Student: The target is a MogA/MoaB family molybdenum cofactor biosynthesis protein from Bacillaceae.

Target sequence: MWKVVVITVSNSVFQRKKPADTAVQIISCLHDCLNLHDGLKDSTISQDCVPDEIETIRETLIQWIDRERADLIITTGGTGLSRDDVTPEATRQVIDRFIPGMAEEMRRMALQTSRRAMLTRGLAGTRGNSLIINLPGSPESALTCLHAIHDQLLHALQVLQEDREQLAKEHKEIW

Starting minibinder: QRFVGFYKQILEAALDYLEKKAGKERLKKYIEILKEKGLDVENKDEMSDEQLKEAIDILIRLDAKYKKEKAQ

Modelled complex:
Amino acid sequence: MWKVVVITVSNSVFQRKKPADTAVQIISCLHDCLNLHDGLKDSTISQDCVPDEIETIRETLIQWIDRERADLIITTGGTGLSRDDVTPEATRQVIDRFIPGMAEEMRRMALQTSRRAMLTRGLAGTRGNSLIINLPGSPESALTCLHAIHDQLLHALQVLQEDREQLAKEHKEIW
Amino acid sequence: QRFVGFYKQILEAALDYLEKKAGKERLKKYIEILKEKGLDVENKDEMSDEQLKEAIDILIRLDAKYKKEKAQ
Repeated sequence: MWKVVVITVSNSVFQRKKPADTAVQIISCLHDCLNLHDGLKDSTISQDCVPDEIETIRETLIQWIDRERADLIITTGGTGLSRDDVTPEATRQVIDRFIPGMAEEMRRMALQTSRRAMLTRGLAGTRGNSLIINLPGSPESALTCLHAIHDQLLHALQVLQEDREQLAKEHKEIW
Repeated sequence: QRFVGFYKQILEAALDYLEKKAGKERLKKYIEILKEKGLDVENKDEMSDEQLKEAIDILIRLDAKYKKEKAQ
């Protein structure tokens, strides 16, 4: 069972000036990647939306990780060079350990169709036993990045889940 | 953070996406399945947030199942 959230980081979506088109496509892809189409799994994919503001993004990430105990947090938007693009800066304040190989592979795949991909600043990393991945805001770019790493998502989540379960078994403390 | 109408906006985006990807006839089948479950997405303004979330989940799962069966 996986608890997943897709967070749209966009002033325009938050202000209801633009629909959350990219999030729907990401969710559809995640159902395939995590084998959620079978009716026997009790996994959830939630959605959220925040403006392009560092403090709000950071607080929302922490709420989903620390309070809601999400296993996978995907953001879409805020990864470019615009002054308002602050998702990586907020993410950096939340994660414990970076996974540079995921960000590298997403960029490598995106570069095959657009050299503008060298300008993207999205991160991947962990906080506790939660996996956090920044995706670009456009549907085509977000799906290209997700497809680049999709085959490793289930394994990564399983490793983090096993570590969480091991820590829970070590529940006795000498205090 | 969720604003009023957030889940309705997501449902509208999902319906538009699936019409483009799966086609009108297949989307009609998904809509009929939802209606049989009490989730009338053609009357989405009358749906609660809980009903909207449920409709979105079922719709995406139905399309994922179809894509898997077609690929076999």

Tutor: None of these binders has been made or tested, so every structure and binding effect here is a prediction.

Student: What does K68M, in the binder's third helix, do?

Tutor: Predicted binding is essentially unchanged, and the starting design remains the incumbent. K68 lies against target H37 and forms a salt bridge with target D38. Methionine cannot pair charges, which suggests that bridge matters little, though the variant's pose is too uncertain to say more.

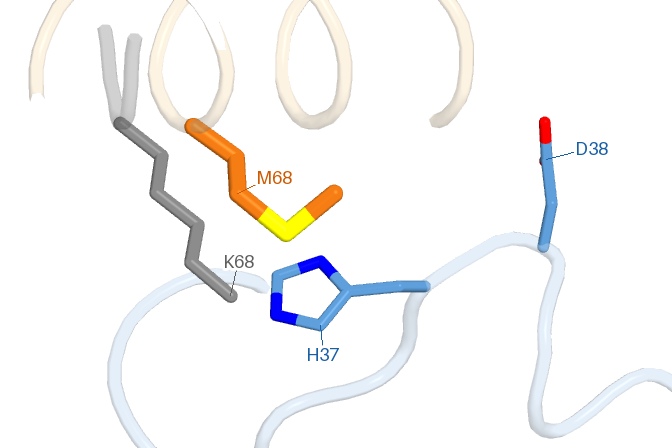
K68M beside target H37 and D38, with the old side chain gray, the new one orange and target residues blue. Each close-up shows one of several predicted models, with close polar atoms joined by dashes; the text goes by what most predictions agree on, which may be fewer bonds.

Student: And Q1E, at the binder's N-terminus?

Tutor: It ranks worse. Q1 hydrogen-bonds through its backbone to target D48. The variant has no reliable placement, but an acidic side chain next to an aspartate could well be repelled.

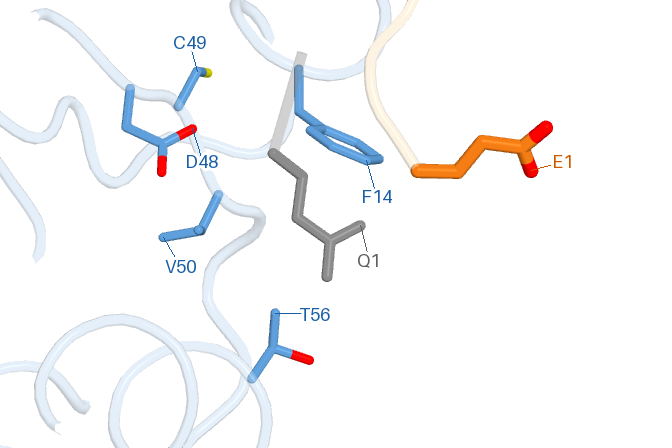
Q1E overlaid on the earlier design's pose, with target F14, D48, C49, V50 and T56.

Student: What about A14M in the first helix?

Tutor: That mutation is predicted to be harmful. The binder's A14 rests against target V24. Methionine may be too long for that space, although the model cannot place this variant with confidence.

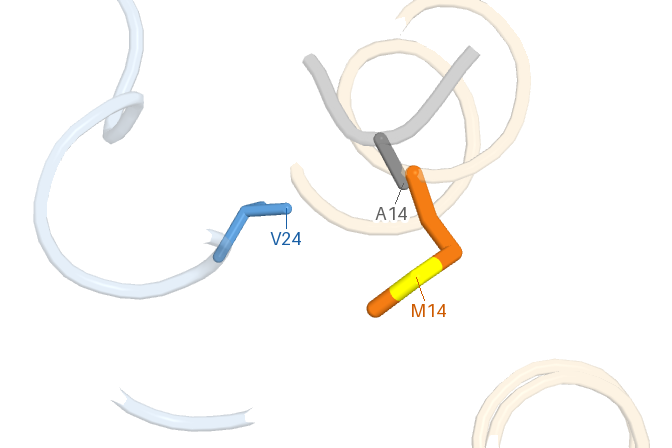
A14M next to target V24.

Student: Suppose A14N and R61E come together.

Tutor: The pair underperforms in silico. Asparagine puts a polar group where alanine meets target V24. R61 lies along target H31 and hydrogen-bonds to the backbone of target L36 and S43, and glutamate cannot donate such bonds. Either mutation could be responsible, and the new pose is uncertain.

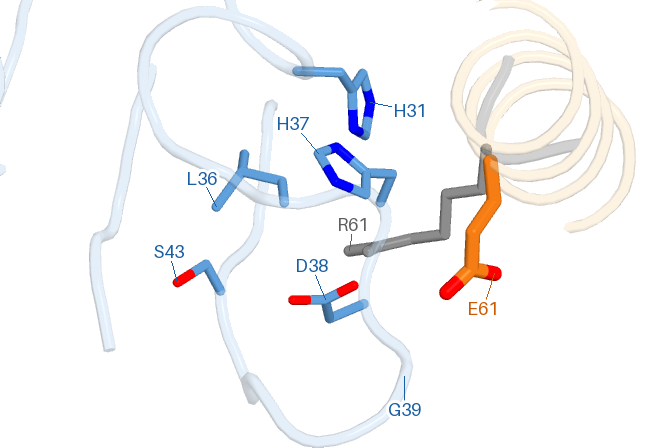
R61E overlaid on the earlier design's pose, with target H31, L36, H37, D38, G39 and S43.

Student: How does F3W fare in the N-terminal loop?

Tutor: It is predicted to bind worse. The binder's F3 nestles among target V13, F14 and R16. Tryptophan's double ring may fit that site poorly, but there is no dependable pose to confirm it.

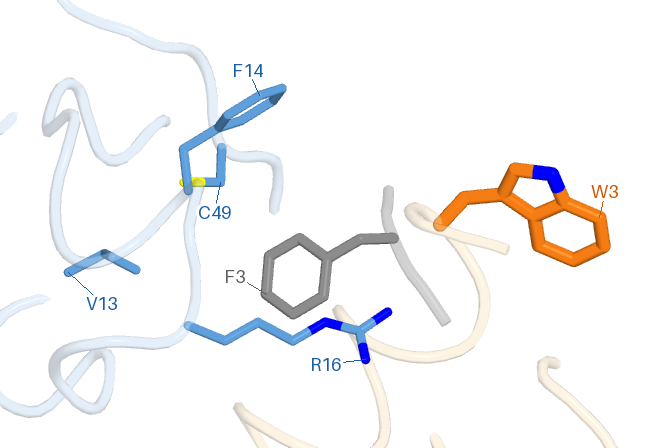
F3W among target V13, F14, R16 and C49.

Student: And Q9L in the first helix?

Tutor: Predicted binding is reduced. Q9 touches target P19 and hydrogen-bonds to the backbone of target K18. Leucine's side chain cannot make that bond, a plausible cost, though the variant's position remains unresolved.

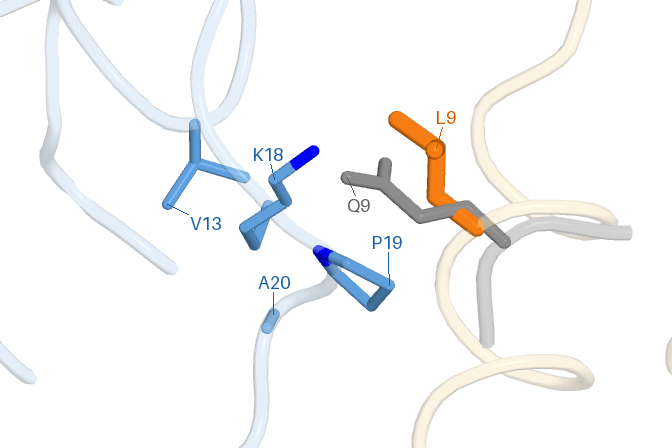
Q9L near target V13, K18, P19 and A20.

Student: The next step combines Q1S with I60F.

Tutor: It ranks far better and becomes the incumbent. I60, in the third helix, contacts I27, S28 and H31 on a target helix. Phenylalanine keeps these and reaches target V24 too. Binder Y17 also gains target S28 and binder A64 gains target H31, while binder I10 loses target Q47.

S1 only grazes target D48, without Q1's backbone bond. A broad ring covering the partly hydrophobic helix face seems the likelier source of the gain, but this step cannot separate the mutations.

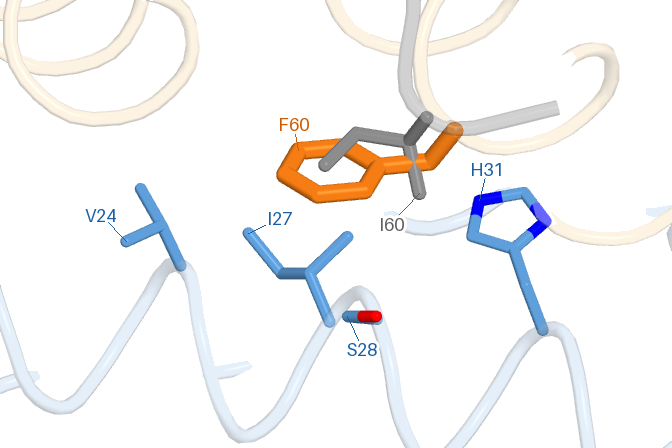
I60F against target V24, I27, S28 and H31.

Student: What happens with D16A and F60L on that new incumbent?

Tutor: The design is predicted to bind far worse. Binder position 16 has no consistent target contact as either residue. L60 retains only target I27, giving up V24, S28 and H31, and binder Y17 loses target S28. Leucine probably covers too little of the helix, though D16A may contribute indirectly.

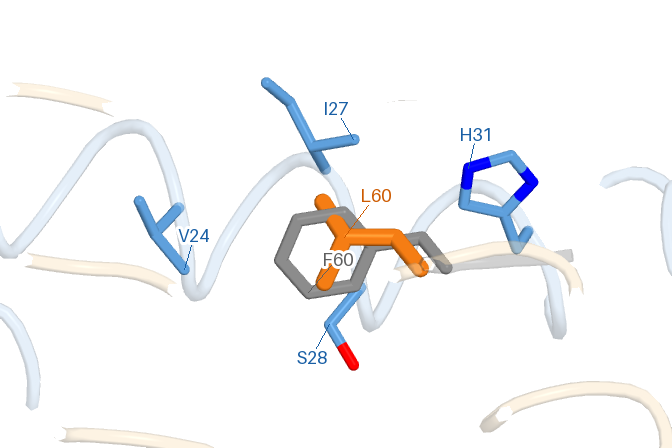
F60L with target V24, I27, S28 and H31.

Student: And F60K alone?

Tutor: Predicted binding is greatly reduced, so F60 stays. The ring's contacts with target V24, I27, S28 and H31 give way to a complex that cannot be modelled reliably. Presumably a flexible, charged chain is a poor substitute on this patch.

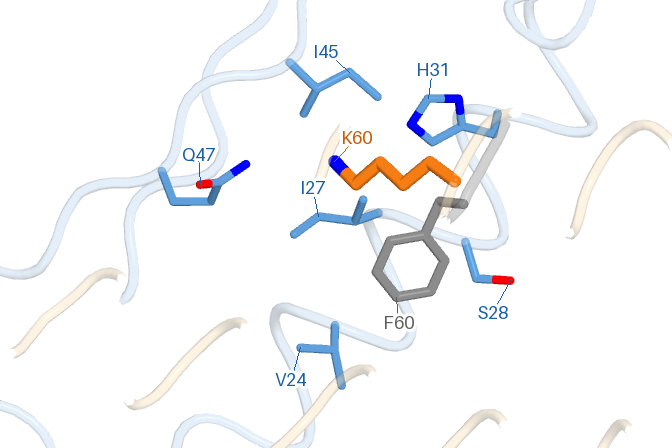
F60K overlaid on the earlier design's pose, with target V24, I27, S28, H31, I45 and Q47.

Student: What about its neighbor, with R61K?

Tutor: That is predicted to be harmless, with no clear gain, so the incumbent keeps arginine. R61 now lies against target H31, L36 and H37. Lysine keeps H31 and hydrogen-bonds to the backbone of target S43, while binder R2 picks up target D48. Either long, basic side chain appears to serve.

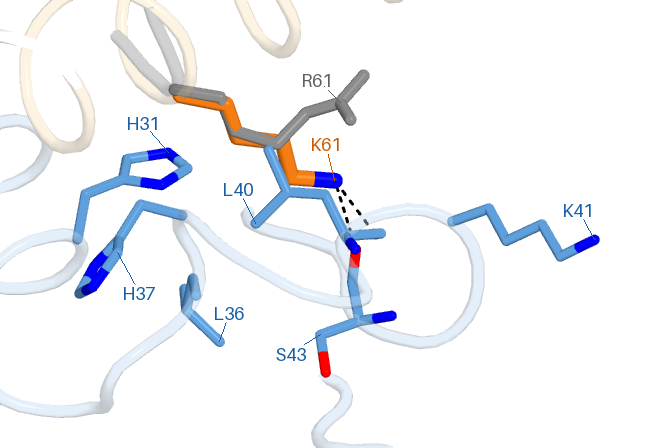
R61K with target H31, L36, H37, L40, K41 and S43.

Student: How do F3I and A64V do together?

Tutor: They rank worse. Binder F3 touches target F14, R16 and C49, whereas isoleucine keeps only F14. V64 meets target H31 and H37, just as alanine does. Binder Q9 gains contacts with target V13 and R16, and binder K21 bonds to target S28, without making up the difference. I suspect the lost ring, but valine's bulk cannot be excluded.

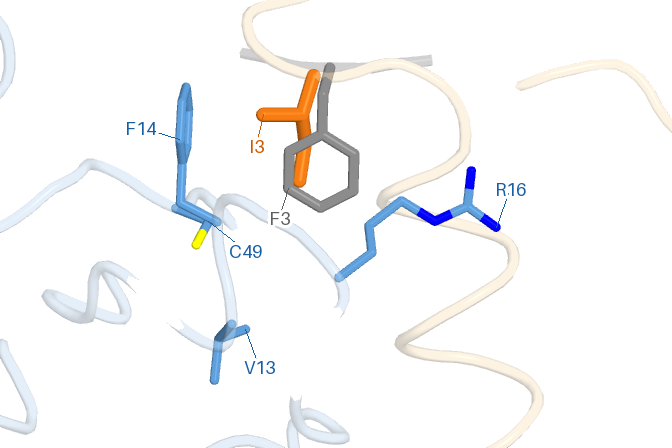
F3I among target V13, F14, R16 and C49.

Student: Then Y17M, in the first helix?

Tutor: It ranks about level with the incumbent, which stays. Methionine covers the same target residues as tyrosine, V24, Q25 and S28, and binder K21 adds a hydrogen bond to target Q25. This position seems to need reach more than an aromatic ring.

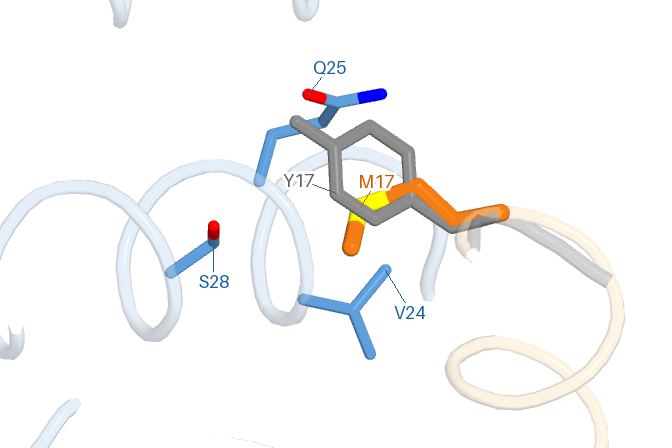
Y17M against target V24, Q25 and S28.

Student: What does D57N do in the third helix?

Tutor: It outperforms the incumbent in silico and replaces it. D57 makes only glancing contact with target H31. N57 sits against target H31 and I45, hydrogen-bonding to H31 and to the backbone of I45. The amide is about the same size as the carboxylate, but it is neutral and can donate hydrogen bonds, which probably lets it link the target's helix and strand.

Elsewhere, binder F6, Y7 and I10 gain target A20, S46 and Q47, respectively, while binder K68 loses target H37.

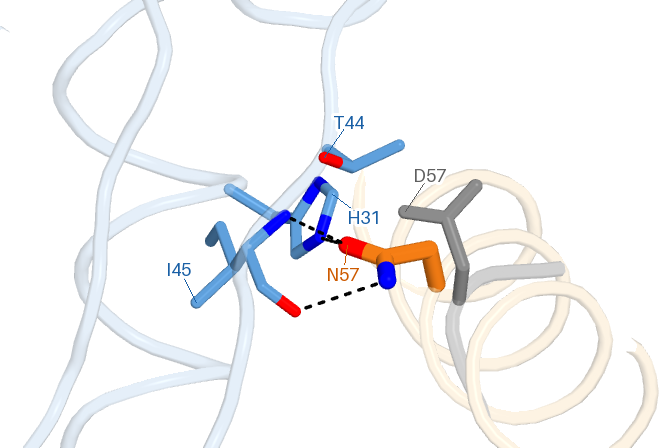
D57N with target H31, T44 and I45.

Student: And A64R, farther along that helix?

Tutor: It is predicted to be very harmful. Binder A64 sits against target H31 and D32. Arginine keeps both, reaches target H37, and hydrogen-bonds to H37 and the backbone of H31. However, binder N57 no longer rests against target I45. The large side chain may disturb how the helix seats, though the contacts alone hardly explain so large a drop.

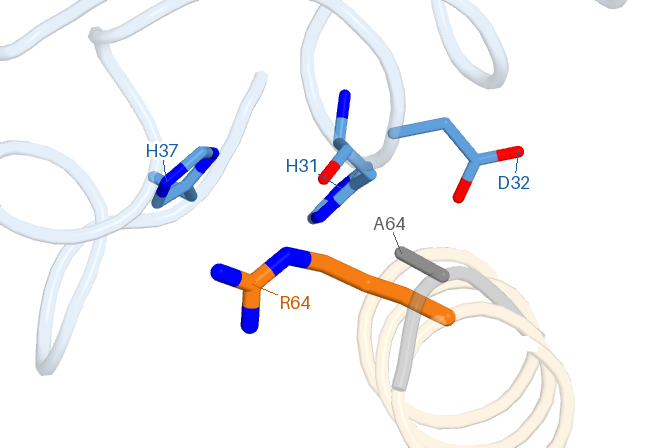
A64R beside target H31, D32 and H37.

Student: What about F6L with Y7F, early in the first helix?

Tutor: The combination is predicted to bind worse. L6 keeps target Q47, D48 and C49 but loses A20. F7 still touches target Q47, but loses target S46 and tyrosine's hydrogen bond to the Q47 backbone. A hydrogen bond between binder S1 and target D48 also disappears. Both the smaller side chain at 6 and the missing hydroxyl at 7 could matter.

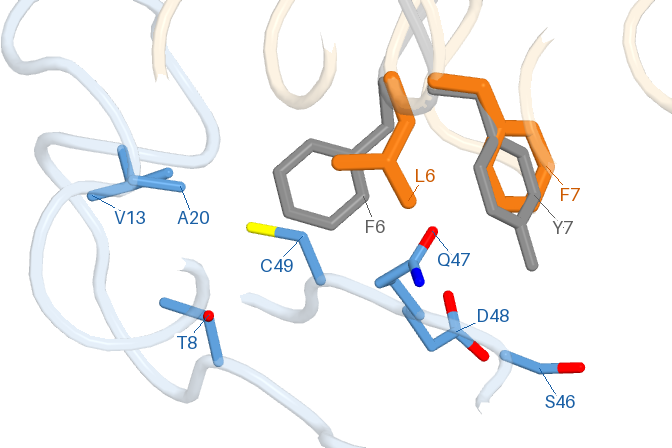
F6L and Y7F with target T8, V13, A20, S46, Q47, D48 and C49.

Student: And Y7N by itself?

Tutor: Predicted binding is improved, making this the incumbent. Y7 lies across target S46 and Q47 and bonds to the Q47 backbone. Asparagine gives up that coverage but hydrogen-bonds to Q47. Target V24 now meets binder I10 and loses binder A14 and F60. Considered alongside the Y7F variant, this suggests that a polar partner for Q47 matters more here than a ring.

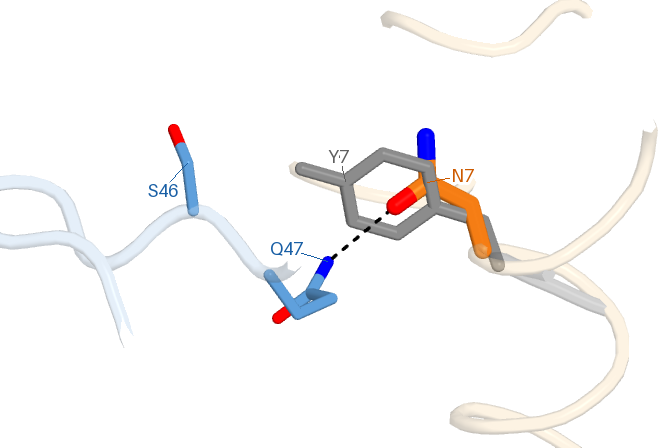
Y7N beside target S46 and Q47.

Student: How does F3Y compare?

Tutor: Predicted binding holds steady, and F3 is kept. Tyrosine contacts the same target V13, F14, R16 and C49. Binder Q9 gains contact with target P19 and a bond to the backbone of target A20, while binder R2 loses its bond to target T60. The site appears to accept the hydroxyl without rewarding it.

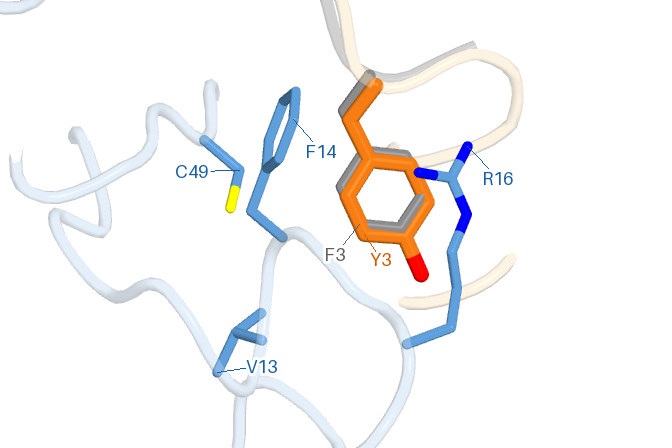
F3Y among target V13, F14, R16 and C49.

Student: Which design comes out best overall?

Tutor: The one carrying Q1S, Y7N, D57N and I60F. It ranks far better than the start, and its interface is predicted with confidence.

Final sequence: SRFVGFNKQILEAALDYLEKKAGKERLKKYIEILKEKGLDVENKDEMSDEQLKEAINILFRLDAKYKKEKAQ

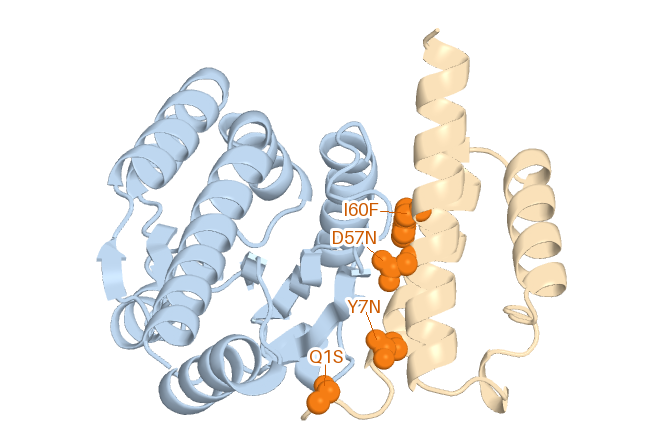
The whole final complex, with the target pale blue, the binder pale orange and side chains that differ from the start as orange spheres.

Student: So what does this target want from a binder?

Tutor: The predictions favor aromatic coverage supported by compact polar side chains. Binder F60 covers target I27, S28 and H31, while position 17, as tyrosine or methionine, covers V24, Q25 and S28 on the same helix. Position 3 suits phenylalanine or tyrosine among target V13, F14, R16 and C49. Binder F6 spans target A20 and the Q47 to C49 strand, though it is never varied alone.

Asparagine is favored at binder 57, linking target H31 to the I45 backbone, and at 7, bonding to target Q47. Arginine or lysine at 61 can reach the target S43 backbone. In the final model, binder S1 bonds to target D48, and binder R2 and K67 form salt bridges with target E59 and D32, but their individual worth is unknown.

The predictions argue against lysine at binder 60, arginine at 64, methionine at 14, tryptophan at 3, leucine at 9 and glutamate at 1. Aliphatic replacements for the rings at 3, 6 and 60 also look unfavorable, though each comes paired with another mutation. Above all, the predictions favor keeping the ring at 60 and leaving 64 small, even when a larger side chain there offers extra hydrogen bonds.